User: The target is an HPt domain-containing protein from Ruegeria, possibly just one domain of it. The site lies on its helices, and the binder is a nanobody.

Target sequence: MTQTPENIQIYERKLQILRQKFIEGLHTRILTLEQYAIEFRTGENNHEVLDAIRRECHKLAGVAASFGFPDIGSRASEIDTAITSGTMTRDGVSESLEDLMNEMEDLLDNAQTNS

Starting nanobody: QVQLVESGGGLVQPGRSLRLSCAASGYIVRPRLSAWYRQAPGKQRELVASILGRISTVYADSVKGRFTISRDNGKNTVYLQMNSLKPEDTAVYYCNVNRGQYWGQGTQVTVSS

Predicted complex (target, then binder):
């Protein structure tokens, strides 16, 4: 790929569009994660819910850092890894999810534009 | 200690409107995600609408274009404006404030001719 000023400008605009779509999608991601968190705390079949949480965090980690949100990305990656490796307690999973959702809410609320 | 007071439910004919209110009677430092859920007899509770921050809203497909969620932070109140009501909207409606921390007792909405 050639690195001309026009190609760089097109790439930067595409990245801005993706960042904005990521921020716009946070509301739905928070609703999904909150539903899984409730099911995890109250449900009997925690293995399926735990895997659903891991998959959502894996997807989130994959895009968040690339779009300039490394704190969200790192927190999601930590949850994904901890679930995969079995190193986190039930309370640890619940606490980490709460922290992640709080940060996602803060990002959405602090976004300046009304888009 | 926060108490939620839901109001605005009732019996109405199809096509009419209702406005649900959910007022918090205590101090909430920073309202986080708030939502309206509903549960019809024999069905699971479902999300109707959610509001986060100043302008972010999410609606169930079945109510898009008919229902509007809003919030008045000065009154610590979340609203659900329900227009063009259908018999399928009949349910107990529950408000949820501060991302699951506070739930109302529910208010009945019945849409019947």
């Amino acid at each position: 790929m050639t690195q001309t000023p026009e190609n760089i400008q097109i790439y930067e605009r595409k990245l801005q569009i993706l960042r904005q779509k990521f921020i716009e999608g946070l509301h739905t991601r928070i609703l999904t994660l909150e539903q899984y968190a409730i099911e995890f705390r109250t449900g009997e079949n925690n293995h399926e819910v735990l895997d659903a949480i891991r998959r959502e965090c894996h997807k989130l980690a994959g895009v968040a850092a690339s779009f300039g949100f490394p704190d969200i990305g790192s927190r999601a990656s930590e949850i994904d890894t901890a679930i995969t490796s079995g190193t986190m307690t039930r309370d640890g999973v619940s606490e980490s999810l709460e922290d992640l959702m709080n940060e996602m809410e803060d990002l959405l609320d602090n976004a300046q534009t009304n888009s | 200690q926060v108490q939620l007071v839901e109001s605005g439910g009732g019996l109405v004919q199809p096509g009419r409107s209702l406005r649900l209110s959910c007022a918090a009677s205590g101090y909430i430092v920073r309202p986080r995600l708030s939502a309206w859920y509903r549960q019809a007899p024999g069905k699971q509770r479902e999300l109707v609408a959610s509001i986060l921050g100043r302008i972010s809203t999410v609606y169930a497909d079945s109510v898009k274009g008919r229902f509007t969620i809003s919030r008045d932070n000065g009154k610590n109140t979340v609203y659900l404006q329900m227009n063009s009501l259908k018999p399928e909207d009949t349910a107990v409606y529950y408000c949820n404030v501060n991302r699951g921390q506070y739930w109302g007792q529910g208010t009945q909405v019945t849409v019947s001719s």

How do they meet?

Advisor: Every structure and binding outcome here is a computer prediction, not a measurement. Numbering runs sequentially along each chain, not by an antibody scheme. The binder's Arg30 and Arg32 in CDR1 and Arg99 in CDR3 face the target's acidic Glu98, Glu105, Asp106 and Asp109. CDR2 covers target His27, Leu31 and Leu108 and reaches Gln112.

User: What does the first trial, Arg30→Tyr/Arg99→Tyr, do to the binder?

Advisor: Predicted binding is greatly reduced. Arg30 loses salt bridges to target Asp106 and Asp109, and Arg99 those to Glu98 and Glu105. The variant has no reliable placement, plausibly because neutral tyrosines cannot replace these charge pairs.

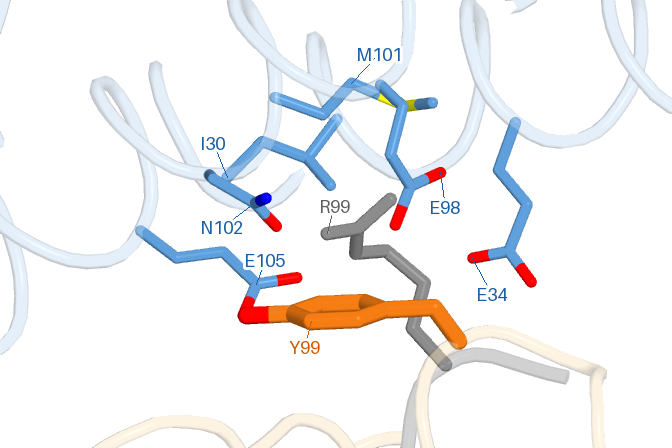
Arg99→Tyr overlaid on the earlier pose, with the old side chain gray, the new one orange, and target residues including Glu98 and Glu105 blue. The close-ups each come from a single predicted structure, whose polar contacts are dashed; a bond that most other predictions lack is treated as absent in the text.

User: And Ser50→Arg/Arg99→Glu?

Advisor: The calculation strongly disfavors it and finds no convincing pose. Small Ser50, which hydrogen-bonds to target His27 beside Leu31, becomes bulky, while position 99 turns negative among target acids. Crowding, repulsion or both could be responsible.

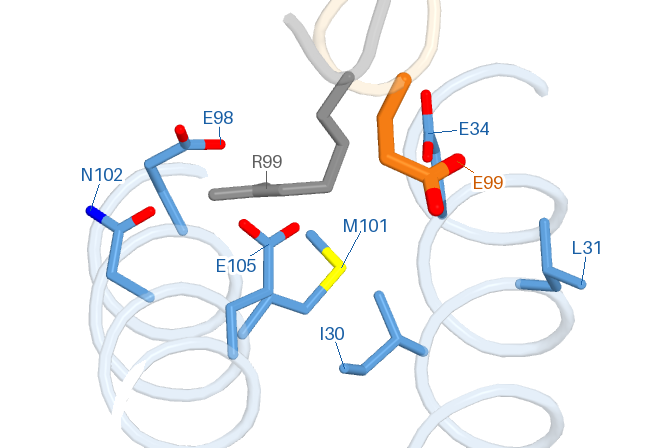
Arg99→Glu overlaid on the earlier pose, near target Glu34, Glu98 and Glu105.

User: What about Leu33→Val in CDR1?

Advisor: It is predicted to bind more weakly. Leucine rests against target Leu31, whereas the shorter valine meets Glu105, probably a poorer partner for a hydrophobic group. Binder Ser56 also loses target Leu108.

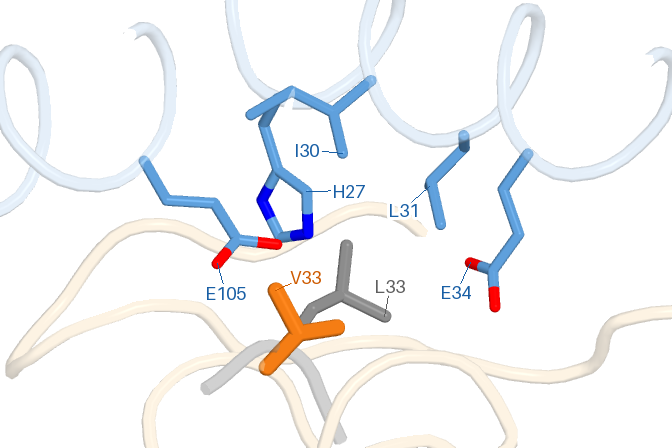
Leu33→Val with target Leu31 and Glu105.

User: How does Leu52→Phe/Arg99→Tyr fare?

Advisor: It is far less likely to bind, by the model, and its position is uncertain. A larger ring replaces the leucine lying against target His27, Glu105 and Leu108, and Arg99's charge disappears again. That charge is a suspect, but neither edit is isolated.

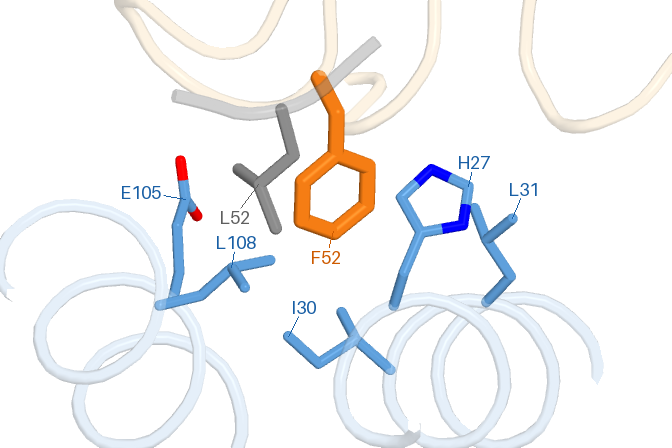
Leu52→Phe with target His27, Glu105 and Leu108.

User: And Arg30→Gly/Arg99→Ser?

Advisor: Predicted binding is sharply reduced, with no dependable pose. Small residues fail here as the tyrosines do, suggesting that the trouble is the missing arginine salt bridges rather than added bulk.

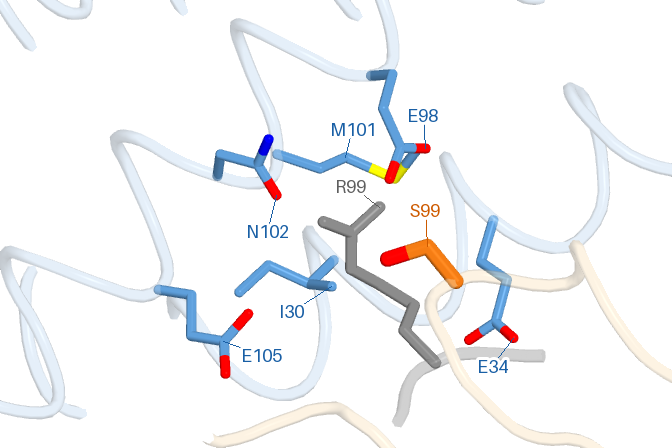
Arg99→Ser with target Glu98, Met101 and Glu105.

User: What happens with Gly53→Tyr/Arg54→Lys in CDR2?

Advisor: The calculation disfavors it. Tyrosine leans on target Asp109 and Thr113, where glycine only grazes Asp109. Lysine, however, keeps arginine's charge without its hydrogen bond to the backbone of target Gln112, and binder contacts with His27 and Leu108 thin out.

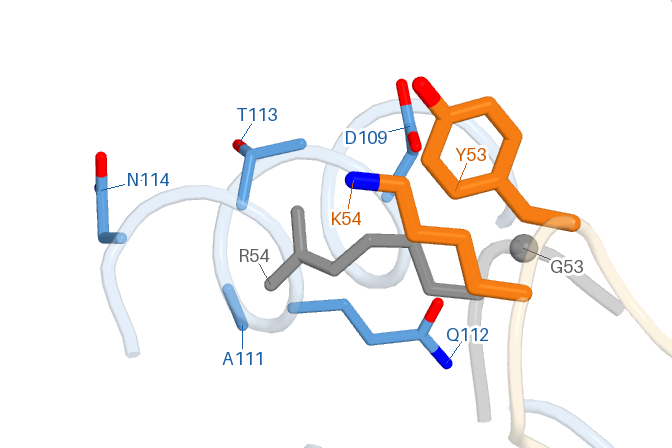
Gly53→Tyr/Arg54→Lys with target Asp109, Gln112 and Thr113.

User: And Leu52→Asp?

Advisor: Predicted binding is about unchanged. Aspartate keeps contact with target Leu108 but gives up His27 and Glu105. The backbone of binder Leu33 gains a hydrogen bond to target Glu105, which may compensate. The edit is not kept.

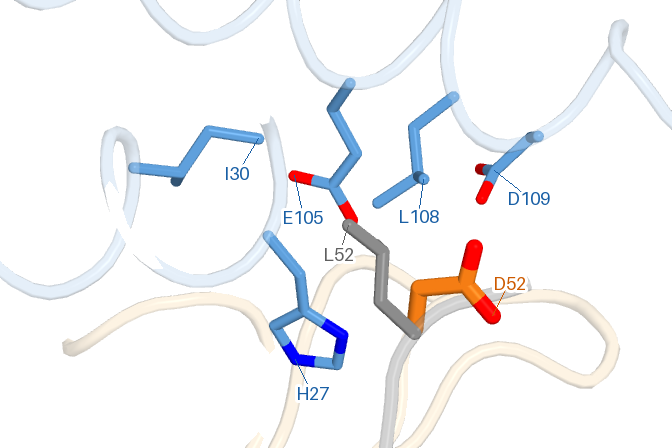
Leu52→Asp with target His27, Glu105 and Leu108.

User: What about Gly53→Val/Arg54→His?

Advisor: Weaker binding is predicted. Valine settles against target Asp109, but histidine drops the bond to Gln112, and binder Ser56 leaves target Leu108. Again, extra contact at position 53 seems not to cover the accompanying losses.

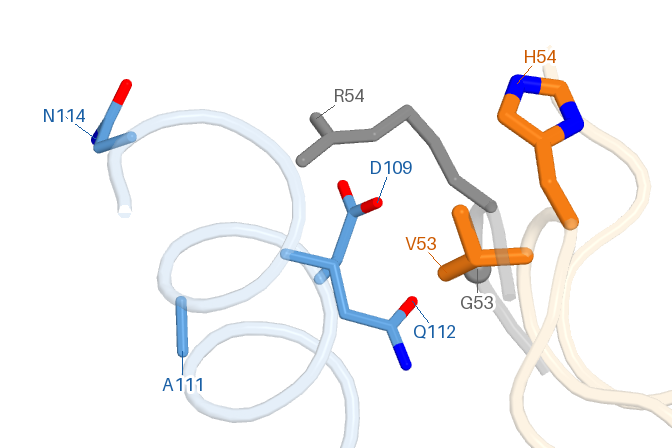
Gly53→Val/Arg54→His with target Asp109 and Gln112.

User: And Ile51→Leu?

Advisor: Predicted binding is essentially the same. Either CDR2 side chain only brushes target His27, so little is apparently at stake. The starting nanobody remains the best design so far.

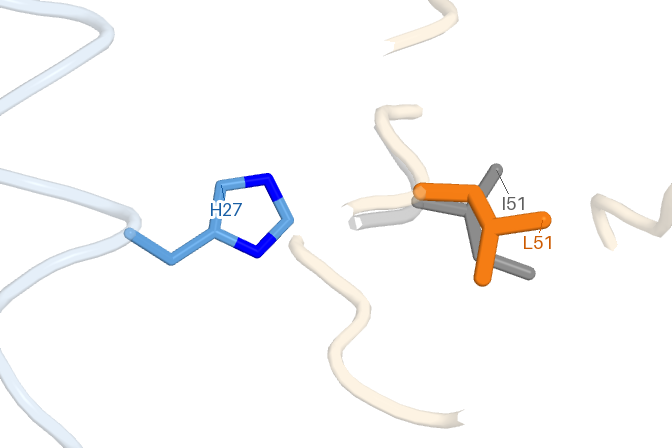
Ile51→Leu with target His27.

User: How does Arg32→Lys/Ile55→Ser fare?

Advisor: Predicted binding is improved, and both edits carry forward. Lysine keeps the salt bridge to target Asp106 and still touches Glu105, though it no longer pairs with that charge or contacts Asn102. In CDR2, Ile55 has no steady partner, whereas the backbone of Ser55 hydrogen-bonds to target Gln112. That bond may help, but the trial cannot separate the edits.

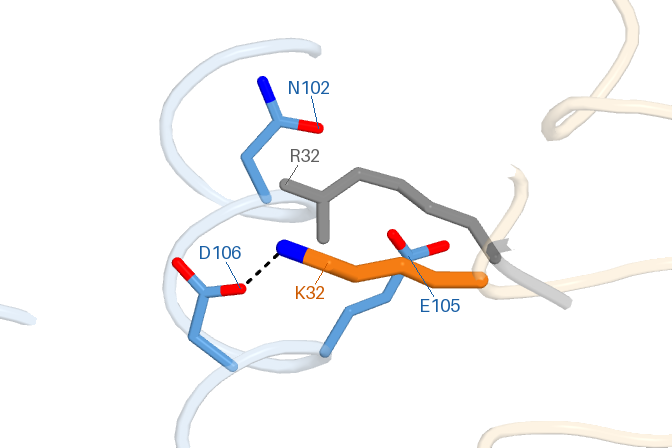
Arg32→Lys with target Asn102, Glu105 and Asp106.

User: From there, what does Lys32→Tyr/Ser55→Pro do?

Advisor: It is predicted to bind more weakly. Tyrosine touches target Glu105 but loses the Asp106 salt bridge. Proline, which constrains the backbone and lacks an amide hydrogen, loses the bond to target Gln112.

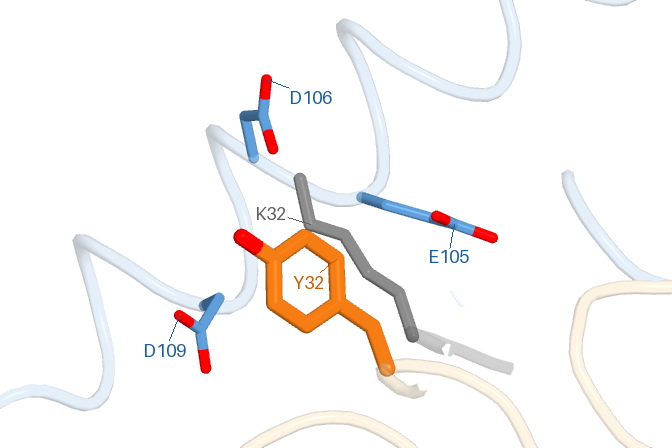
Lys32→Tyr with target Glu105, Asp106 and Asp109.

User: And Ser50→Gly/Ser55→Val?

Advisor: It is heavily disfavored by the calculation and cannot be placed reliably. Glycine removes the hydroxyl that bonds to target His27, while branched valine might disturb the backbone bond to Gln112.

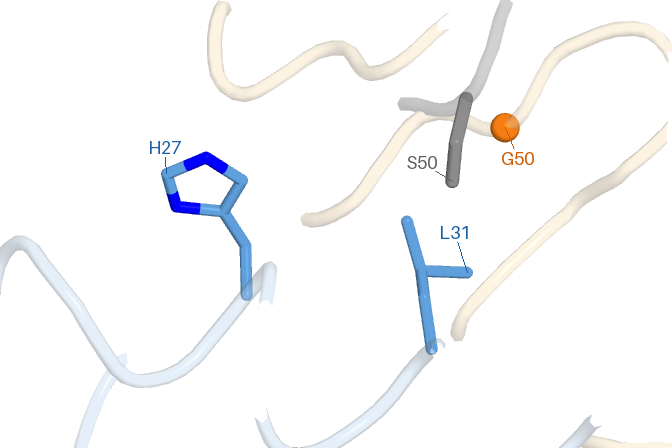
Ser50→Gly with target His27 and Leu31.

User: What about Asn98→Gly in CDR3?

Advisor: It is predicted to bind more tightly and becomes the best design so far. Neither residue steadily touches the target, and binder Lys32 loses its contact with target Glu105, so the contacts do not explain the gain. Glycine may let the loop position neighboring Arg99 more comfortably.

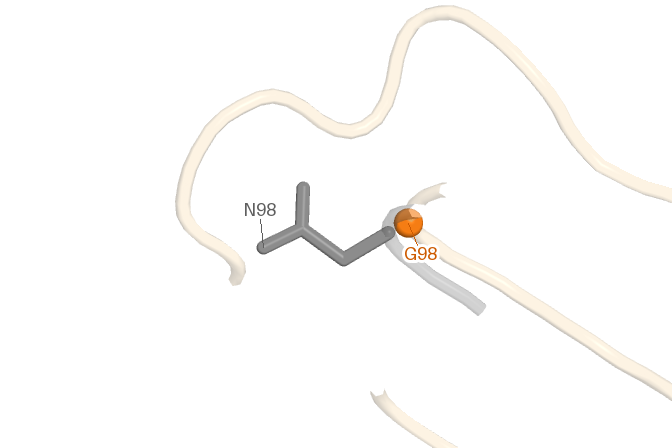
Asn98→Gly in the binder, with no target residue close enough to draw.

User: And Arg30→His/Lys32→Asn?

Advisor: Predicted binding is reduced. In the best design so far, Arg30 hydrogen-bonds to target Asn102 and pairs with Glu105 and Asp106, while Lys32 pairs with Asp106 and Asp109. Histidine offers only a hydrogen bond to target Glu98, and asparagine scarcely reaches the surface. Lost positive charge is the likely cost.

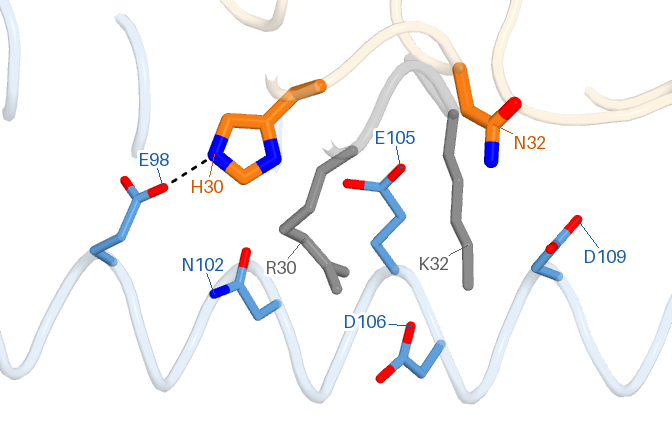
Arg30→His/Lys32→Asn with target Glu98, Glu105, Asp106 and Asp109.

User: What happens with Ser50→Trp/Thr57→Tyr?

Advisor: The model makes it much less likely to bind, with no trustworthy pose. Ser50 bonds to target His27 and Thr57 just skims it, so two large rings may crowd this part of CDR2.

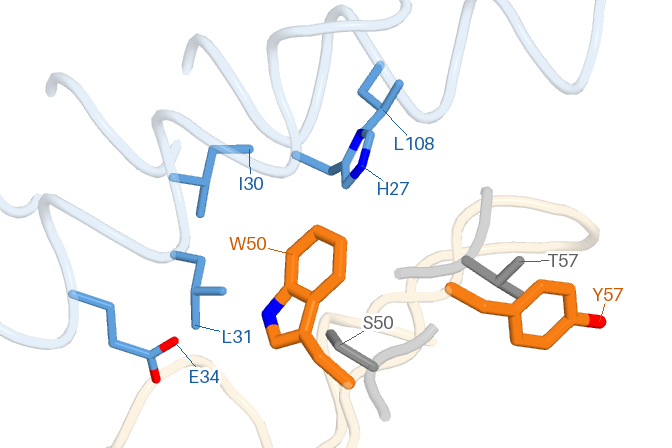
Ser50→Trp/Thr57→Tyr with target His27 and Leu31.

User: And Arg30→Asp/Lys32→Val?

Advisor: It is disfavored by the calculation. Both positions lose their salt bridges: aspartate finds no lasting partner, and valine merely rests against target Glu105. This fits an acidic patch that prefers positive side chains.

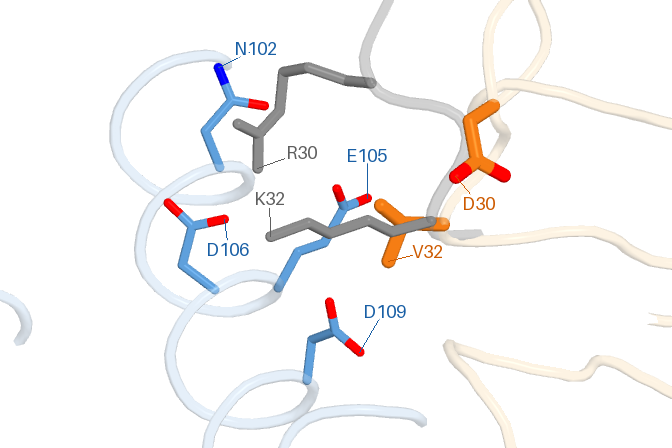
Arg30→Asp/Lys32→Val with target Glu105, Asp106 and Asp109.

User: What about Leu52→Ile?

Advisor: Predicted binding is roughly unchanged, and the edit is not kept. Isoleucine retains target His27, Leu108 and Gln112 but loses Glu105. Binder Ser55 gains a hydrogen bond to target Gln112, while binder Leu33 loses target Ile30 and Leu31, changes that may offset each other.

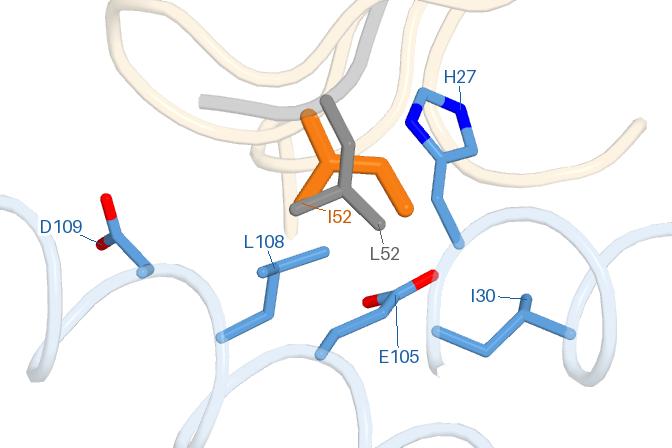
Leu52→Ile with target His27, Glu105 and Leu108.

User: Which design is best overall?

Advisor: The one carrying Arg32→Lys/Ile55→Ser/Asn98→Gly. It is predicted to bind far more tightly than the start, with a confidently modelled interface.

Final nanobody: QVQLVESGGGLVQPGRSLRLSCAASGYIVRPKLSAWYRQAPGKQRELVASILGRSSTVYADSVKGRFTISRDNGKNTVYLQMNSLKPEDTAVYYCNVGRGQYWGQGTQVTVSS

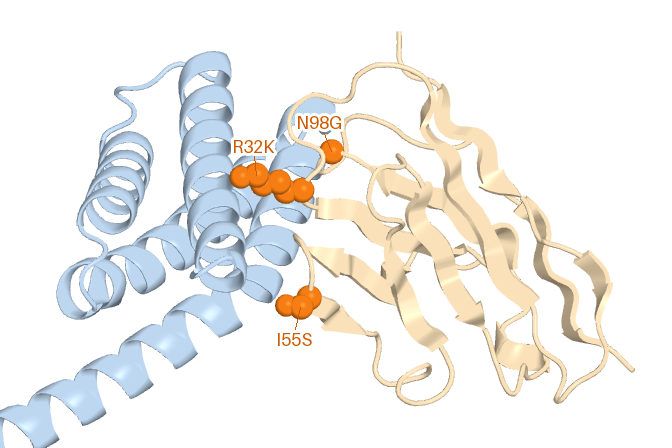
The final complex, with the target pale blue, the binder pale orange and the side chains that differ from the start as orange spheres.

User: So what does this target want from a binder?

Advisor: The predictions favor long, positive side chains facing the target's acids: Arg30 and Lys32 toward Glu105, Asp106 and Asp109, and Arg99 toward Glu34, Glu98 and Glu105. Every variant lacking Arg99 fares far worse, although each carries a second edit. Beside it, at binder position 98, glycine is favored over asparagine.

Around target His27, Ile30, Leu31 and Leu108, the favored design places hydrophobic Leu33, Leu52 and Val58 alongside small, hydrogen-bonding Ser50 and Ser56. Binder Arg54 and Ser55 hold target Gln112 through hydrogen bonds involving the backbone. Position 52 tolerates aspartate or isoleucine, and position 51 tolerates leucine.

The predictions argue against neutralizing or reversing the charges at binder positions 30, 32 and 99, and against shortening Leu33 to valine. On the evidence of paired edits only, they also disfavor glycine or bulky residues at 50, enlarging Gly53 while replacing Arg54, and proline or valine at 55.